Scientist: The target is a putative tRNA amidotransferase domain protein.

Target sequence: MSLIEKLNNDALAARKAAMRKEAGGEHAVLLATVAADAAMIAKNDRQTPGRDVTDEDVVATLKKHIGGIDTTLAELTKRGRSEEEQSRFIVERRRLEAYLPQTLSGGDLTDAIHATAAKLGVDLHVKSTKAIVADLQEQFPGQIDSSEVARYLKNV

Starting binder sequence: MSREEAEEILEKSENPEDLVEVLKEVFEKYGAPEEASEIAMQIMSLKDATAEEYKDIYEIRKAMYGDEIPEGVKKFFETLIEVLEEEESQ

In silico complex, binder last:
């Protein structure tokens, strides 16, 4: 099932929940807006106008909306607003994050980077990024964000 | 964005479809129509936000995105803040 299909199904479920005053209905507008925005990217594509929406279109749209939520949360935090006041936005952020490709992160990623560097016999250094990423992508298909690996290696 | 457009945006802040539509028209004039939906969601999320709160949001966006902020987004926030400041000093 494509991301747009999953997103459209979830947006419909949220709208039904809103009509029934059930949990999750409060996110119906958010999900529908993200889905429509992603579809518009594909419709208006400069090279292939009217193409089908891709998972990449949905991911780009998700990241844009997460960025907006992050600016809202940063403002609420700056103003000393309570976690209760921020809670809807935290939940919305998590809902959008759940559609993003699941990648290794935090300690799991750093452990895998260190183990892979040791396996390959390469330095834990940004110059080794290509080799480490290639092997990580073989070990964890679709789960490696190469930019995160490079950022970690630049900062060791 | 005109003062009249900014006032219309603030008036429609509780109706998602109307707000997105107005913002797309405004952002098309700025050459950044793709920014309208996210900003509409932010405006609805921050109901009745003051000029100072939108100044803070704009500063946070500048810190996060730097020169990558589209010029249309800059114009939008500058105009919205100006309209709100005028309204609050009435």
């Amino acid at each position: 099932m494509s991301l747009i299909e999953k997103l459209n199904n979830d947006a419909l479920a949220a709208r039904k929940a809103a009509m029934r005053k059930e949990a999750g209905g409060e996110h119906a507008v958010l999900l529908a807006t993200v889905a429509a925005d992603a579809a518009m990217i594909a419709k208006n594509d400069r090279q292939t106008p009217g193409r089908d929406v891709t998972d990449e279109d949905v991911v780009a749209t998700l990241k844009k909306h997460i960025g907006g939520i992050d600016t809202t949360l940063a403002e609420l935090t700056k103003r000393g607003r309570s976690e209760e006041e921020q809670s809807r936005f935290i939940v919305e952020r998590r809902r959008l994050e759940a559609y993003l490709p699941q990648t290794l992160s935090g300690g799991d990623l750093t452990d895998a980077i260190h183990a892979t560097a040791a396996k390959l016999g390469v330095d834990l250094h940004v110059k080794s990024t290509k080799a480490i990423v290639a092997d990580l992508q073989e070990q964890f298909p679709g789960q490696i964000d190469s930019s995160e690996v490079a950022r970690y290696l630049k900062n060791v | 964005m005109s003062r009249e457009e900014a006032e219309e945006i603030l008036e429609k802040s509780e109706n998602p479809e109307d707000l997105v539509e107005v913002l797309k028209e405004v952002f098309e004039k700025y050459g950044a129509p793709e920014e309208a939906s996210e900003i509409a969601m932010q405006i609805m999320s921050l109901k009745d936000a003051t000029a100072e709160e939108y100044k803070d949001i704009y500063e946070i966006r500048k810190a996060m995105y730097g020169d990558e902020i589209p010029e249309g987004v800059k114009k939008f926030f500058e105009t919205l803040i100006e309209v709100l400041e005028e309204e609050e000093s009435q």

Colleague: Every structure and binding outcome here is a computational prediction, not an assay measurement.

Scientist: The first design makes the replacements M41→R, S45→A and L46→I. On the binder's third helix, M41 touches target V29, L30 and T33, and S45 touches target F89. In the following loop, L46 rests on target T72. Would you call the result a stronger or weaker binder?

Colleague: Much stronger, by prediction, so all three are carried forward. R41 forms a salt bridge with target E92, A45 stays against F89, and I46 reaches target E75 as well as T72. Binder P33 now touches target M40, and binder E34 touches target M40 and I41. Binder P16 leaves V29, and hydrogen bonds from binder E34 and Q42 to target K64 and G68, respectively, disappear. The new charge pair may help, but no replacement is isolated.

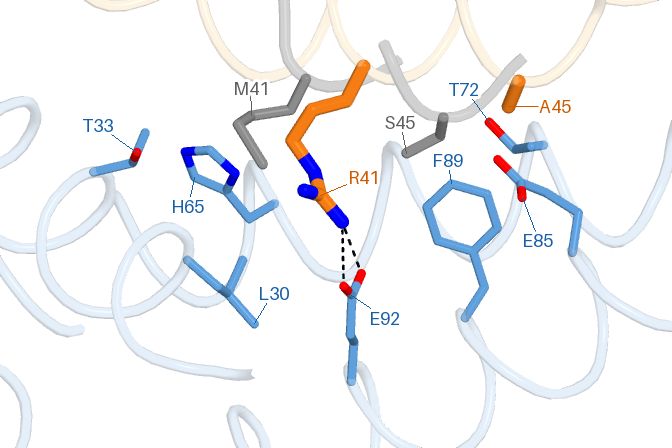
M41→R and S45→A near target L30, T33, F89 and E92, with old side chains gray, new ones orange and target residues blue. Only one of the repeated predictions is pictured each time, with dashes for its possible hydrogen bonds; the discussion ignores those that don't recur across predictions.

Scientist: Binder A45 touches target F89. On the fourth helix, D56 forms salt bridges with target K78 and R79 beside the like-charged E75, while Y65 grazes target K63, G67 and G68. What happens to binding with A45→K, D56→E and Y65→D?

Colleague: It likely falls far below that of the best design so far, and no reliable bound arrangement emerges. A long, charged lysine may fit poorly against aromatic F89, though either other replacement could be responsible.

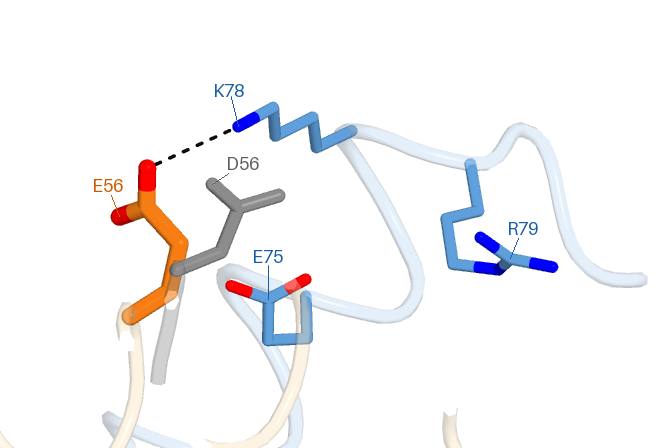
D56→E beside target E75, K78 and R79.

Scientist: Binder E34, on the third helix, lies against target M40 and I41. Could you say whether E34→I is favourable for binding?

Colleague: It is predicted to be neutral and is not kept. I34 touches target D37, I41 and K64. Binder K24 gains a salt bridge with D37, but binder R41 approaches the like-charged target R88, and binder E38 loses touch with K64. These gains and losses may cancel.

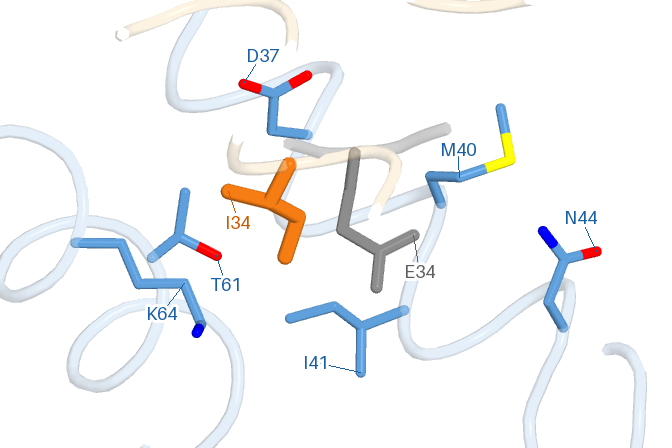
E34→I among target D37, M40, I41 and K64.

Scientist: Binder Y65 only brushes target K63, G67 and G68. Does Y65→A compromise binding relative to the best design so far?

Colleague: No, predicted binding roughly matches it, and tyrosine stays. A65 has no consistent target contact, which suggests that the ring adds little to this interface.

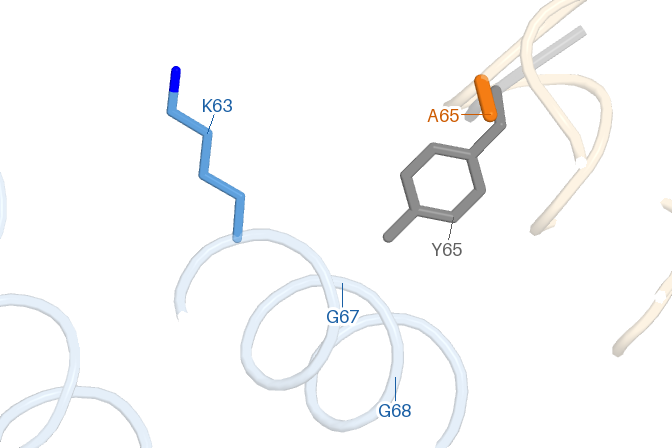
Y65→A near target K63, G67 and G68.

Scientist: Binder E34 touches target M40 and I41, D56 pairs with target K78 and R79, and M64, on the fourth helix, skims target G67, D70 and T71. With E34→P, D56→E and M64→I, is the binder stronger or weaker?

Colleague: Much weaker in the prediction, with no dependable placement on the target. Proline may disturb the helix, or the longer glutamate may misalign the salt bridges.

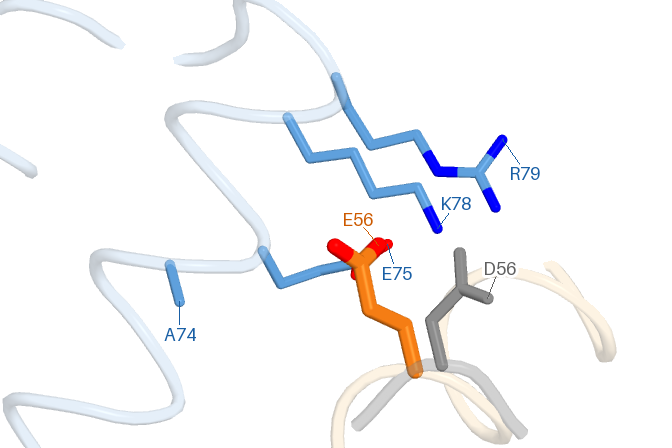
D56→E laid onto the earlier design's pose, near target E75, K78 and R79.

Scientist: Binder E35, on the third helix, forms a salt bridge with target K64. D56 pairs with target K78 and R79, and its neighbour I57 touches target E75. What happens to binding in the E35→Y, D56→S and I57→V variant?

Colleague: It likely drops sharply, and the binding geometry becomes uncertain. Removing acidic partners for the target's basic residues on both helices is a plausible cause.

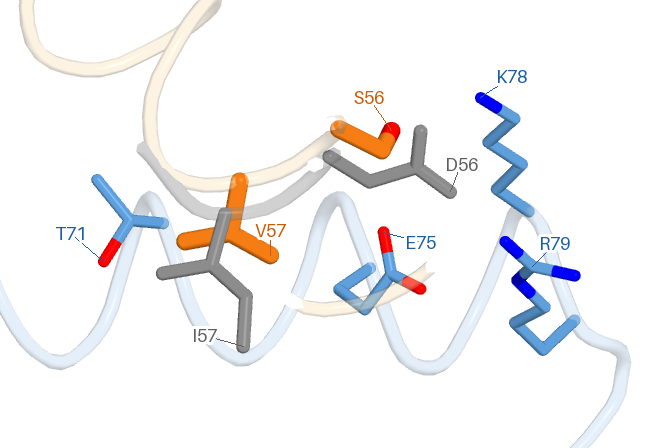
D56→S and I57→V laid onto the earlier design's pose, near target T71, E75, K78 and R79.

Scientist: Binder R61, on the fourth helix, rests against target T71. Is R61→E a favourable change?

Colleague: No, it is predicted to be very unfavourable, leaving no trustworthy model of the complex. The T71 contact hardly explains so large a loss. Reversing the charge might repel nearby target acids or upset the binder's own helices.

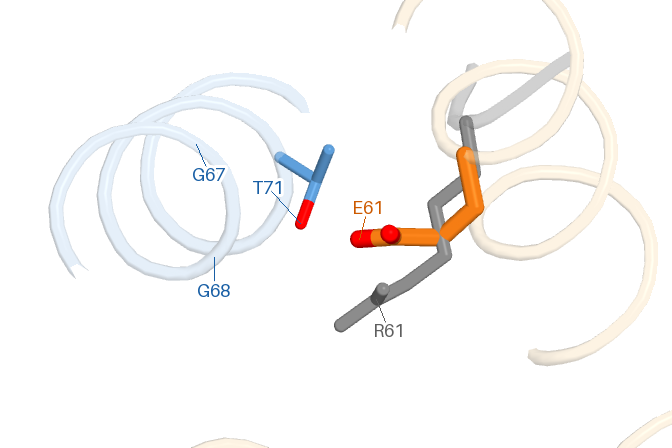
R61→E laid onto the earlier design's pose, near target G67, G68 and T71.

Scientist: Binder P33, on the third helix, touches target M40. On the fourth, E53 touches target R79 and pairs with R81 near E75, while I60 meets target T71. Do P33→Y, E53→R and I60→L compromise binding relative to the best design so far?

Colleague: Yes, severely, according to the prediction, and the new contacts cannot be assigned. R53 would put a positive charge beside target arginines, which may contribute, as may the bulky tyrosine.

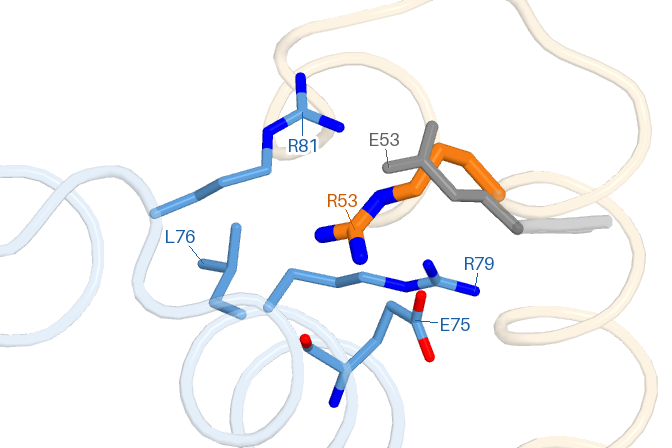
E53→R laid onto the earlier design's pose, near target E75, R79 and R81.

Scientist: Binder E35 pairs with target K64, and D56 with target K78 and R79. Q42, on the third helix, hydrogen-bonds to target T71 and T72. Would E35→Q, Q42→M and D56→N make a stronger or weaker binder?

Colleague: A far weaker one is predicted, with no clear docking position. Neutral amides cannot form salt bridges, and methionine cannot reproduce glutamine's hydrogen bonding, so several polar anchors probably go at once.

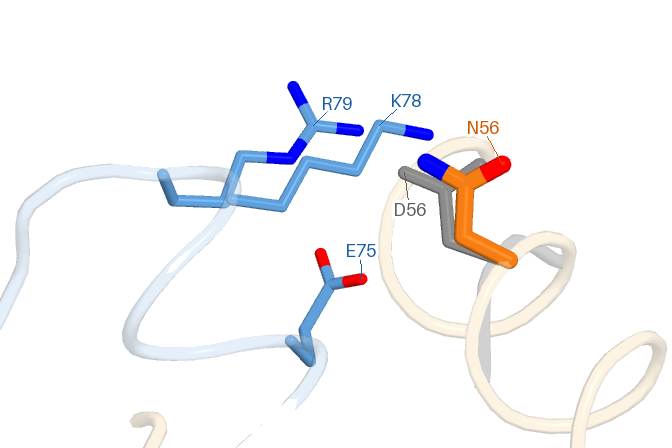
D56→N laid onto the earlier design's pose, beside target E75, K78 and R79.

Scientist: Binder E34 touches target M40 and I41. E38, a helical turn along, touches target K64 and H65, and I46 meets target T72 and E75. What happens to binding with E34→I, E38→H and I46→L?

Colleague: It likely goes up, making this the best design so far. I34 lies against target D37 and I41, H38 keeps K64 and H65, and the restored L46 adds target L76. Binder Q42 regains its hydrogen bond to the backbone of target G68, while D56 loses its bridge to target R79. Since E34→I alone is neutral, the gain may come from histidine, leucine's added hydrophobic contact, or the combination.

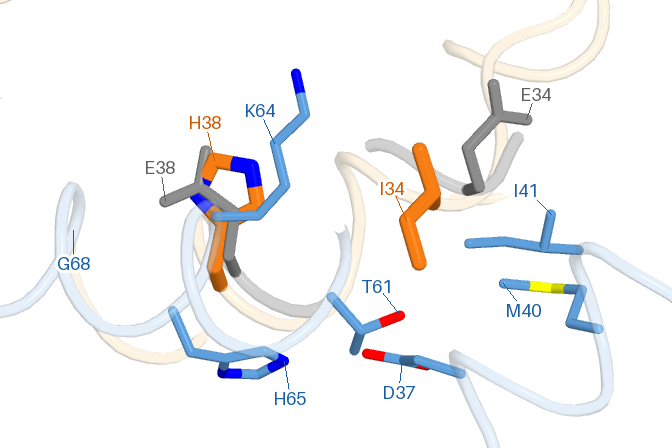
E34→I and E38→H near target D37, I41, K64 and H65, with the old binder laid onto the new pose.

Scientist: Binder S37, on the third helix, hydrogen-bonds to target D37. In the loop, L46 touches target T72, E75 and L76, and A49 grazes target R79. Could you say whether S37→Y, L46→E and A49→E are favourable?

Colleague: They are computed to be highly unfavourable together, and the binder has no settled position. Tyrosine may crowd the serine's site, and E46 would bring a negative charge against acidic E75 and nonpolar L76.

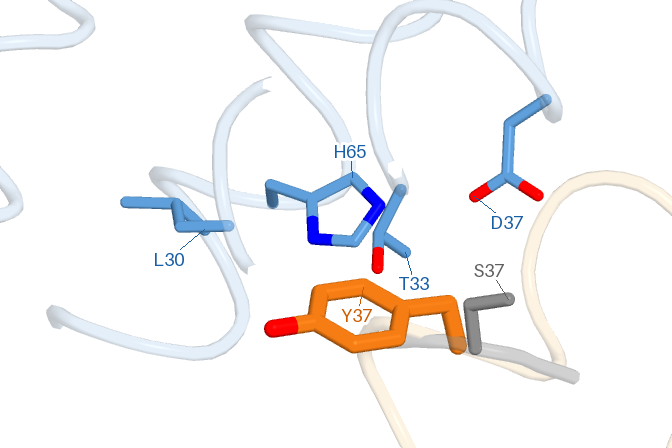
S37→Y laid onto the earlier design's pose, near target T33, D37 and H65.

Scientist: Binder Q42 hydrogen-bonds to target G68, T71 and T72. K47, in the loop, brushes target R79, and M64 touches target G67 and S147. Do Q42→S, K47→E and M64→E compromise binding?

Colleague: Yes, the expected loss is large, and no convincing complex emerges. Serine may be too short to span glutamine's partners, though the added negative charges could also matter.

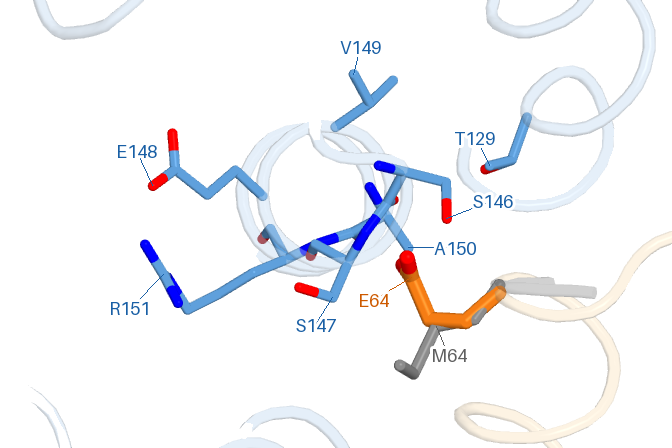
M64→E laid onto the earlier design's pose, near target S147, E148 and R151.

Scientist: Binder D56 touches target E75 and pairs with K78, while I60 touches target T71 and K154. Binder G66, in a loop, has no regular target partner. Would you call the D56→N, I60→W and G66→N design stronger or weaker?

Colleague: Weaker, as modelled. W60 spreads across target D70, T71, A74 and R151, N66 reaches target K130, and binder K47 gains a backbone hydrogen bond with target R79. However, N56 only grazes E75 and K78. The lost salt bridge or the cost of fitting tryptophan may outweigh the added contacts.

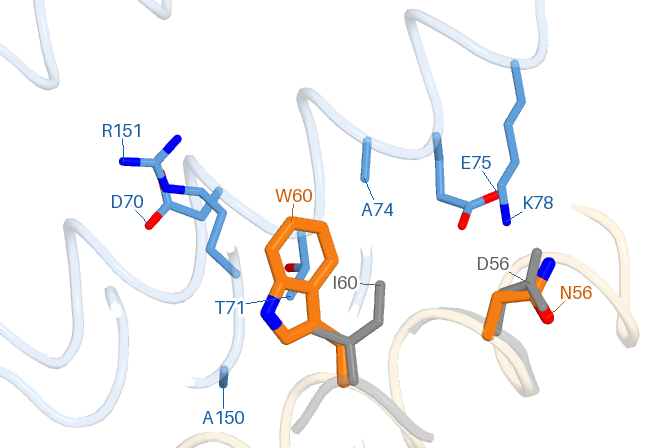
I60→W and D56→N among target D70, T71, E75, K78 and R151.

Scientist: Binder E35 pairs with target K64, E53 pairs with target R79 while touching E75, and I60 meets target T71 and K154. What happens to binding with E35→N, E53→S and I60→W?

Colleague: It likely goes down steeply, with the bound arrangement unresolved. Losing the acidic partners of K64 and R79 could explain this, but tryptophan's share cannot be separated.

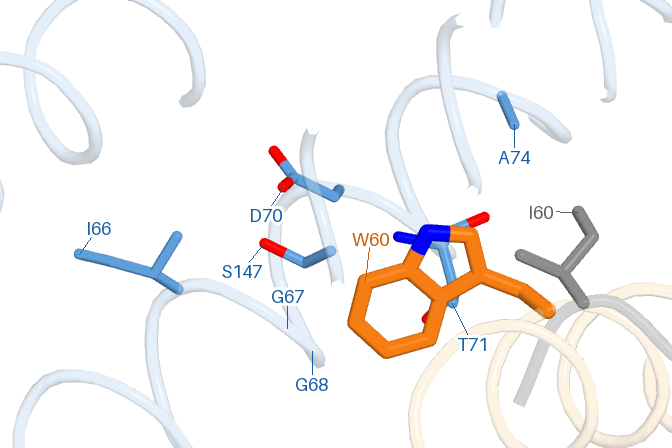
I60→W laid onto the earlier design's pose, near target D70, T71, A74 and S147.

Scientist: Binder I60 sits against target T71 and K154. Is I60→S, on its own, favourable for binding?

Colleague: Yes, it is predicted to be favourable, and it joins the best design so far. S60 only skims T71 and no new interactions appear, so the contacts don't explain the gain. Perhaps a small polar side chain is easier to accommodate beside this polar surface.

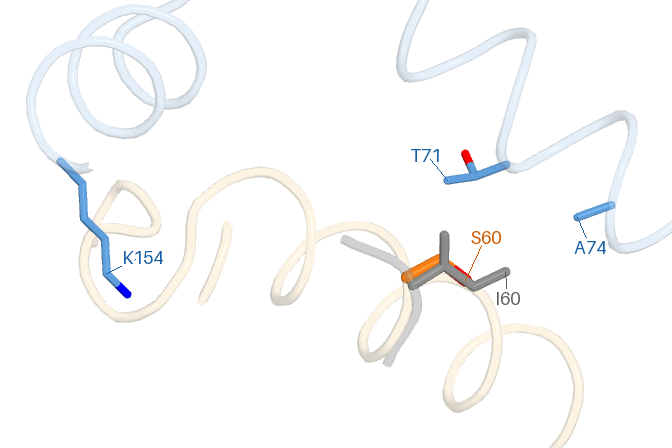
I60→S near target T71, A74 and K154.

Scientist: Binder E35 pairs with target K64, S37 hydrogen-bonds to target D37, and R41 touches target L30 and pairs with E92. Do E35→R, S37→E and R41→N compromise binding relative to the best design so far?

Colleague: Yes, predicted binding is far poorer, with no reliable fit. R35 would face a lysine, E37 would face an aspartate, and N41 cannot form a salt bridge. Any of these mismatches could contribute.

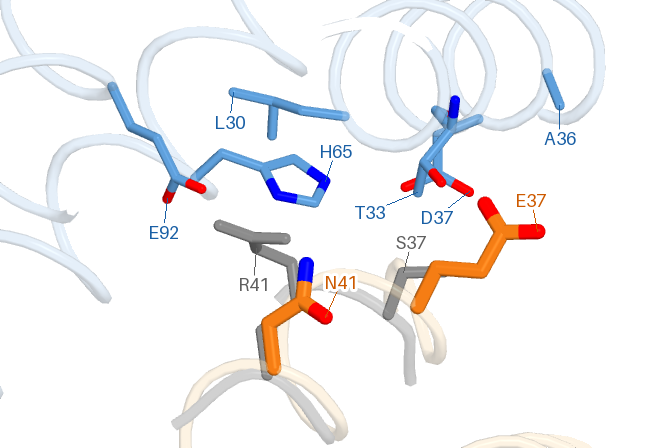
R41→N and S37→E laid onto the earlier design's pose, near target L30, D37 and E92.

Scientist: Binder E35 bridges to target K64, which binder Y65 lightly touches, and S37 bonds to target D37. Would E35→S, S37→A and Y65→F give a stronger or weaker binder?

Colleague: A much weaker one is expected, and its placement is uncertain. Because the earlier Y65→A is neutral, the lost salt bridge and hydrogen bond seem likelier causes than phenylalanine.

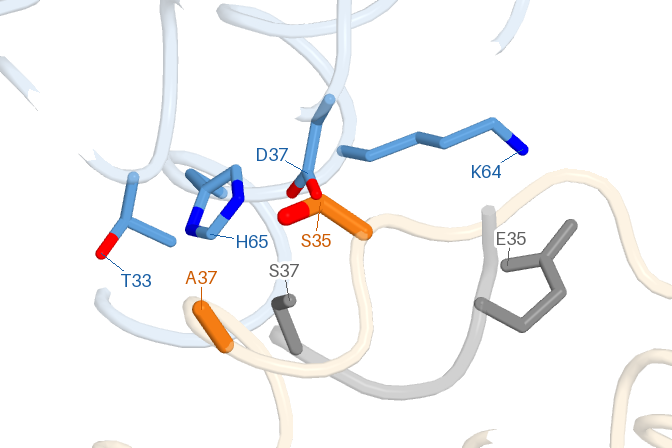
S37→A and E35→S laid onto the earlier design's pose, near target D37, K64 and H65.

Scientist: Which design is best overall?

Colleague: The one carrying E34→I, E38→H, M41→R, S45→A and I60→S, with position 46 back at leucine. It is predicted to bind far better than the starting design, through a confidently modelled interface.

Final sequence: MSREEAEEILEKSENPEDLVEVLKEVFEKYGAPIEASHIARQIMALKDATAEEYKDIYESRKAMYGDEIPEGVKKFFETLIEVLEEEESQ

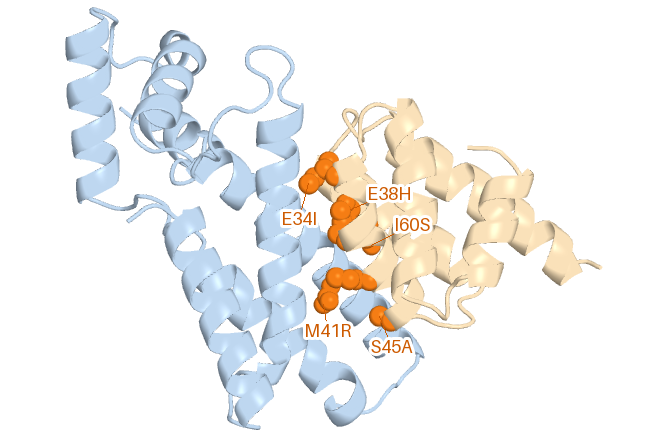
The whole final complex, with the target pale blue, the binder pale orange and side chains that differ from the start as orange spheres.

Scientist: What does this target want from a binder?

Colleague: The predictions favour complementary charges along the binder's third and fourth helices: arginine at 41 for target E92, and acids at 35, 53 and 56 for target K64, R79 and K78, respectively. They also favour serine at 37 to hydrogen-bond with target D37, and glutamine at 42 to reach target G68, T71 and T72.

For packing, the preferred design sets binder P33 and I34 against target M40 and I41, H38 against target K64 and H65, and a small A45 against target F89. Nonpolar L46 reaches target L76, I57 lies over target T71 and E75, and M64 meets target G67. Serine is favoured over isoleucine at binder position 60, while the ring at 65 appears dispensable.

The predictions argue against glutamate in place of binder R61. More tentatively, since those replacements come in groups, they argue against removing salt bridges or hydrogen bonds, confronting the target with new like charges, and adding bulk at binder positions 37, 45 or 60.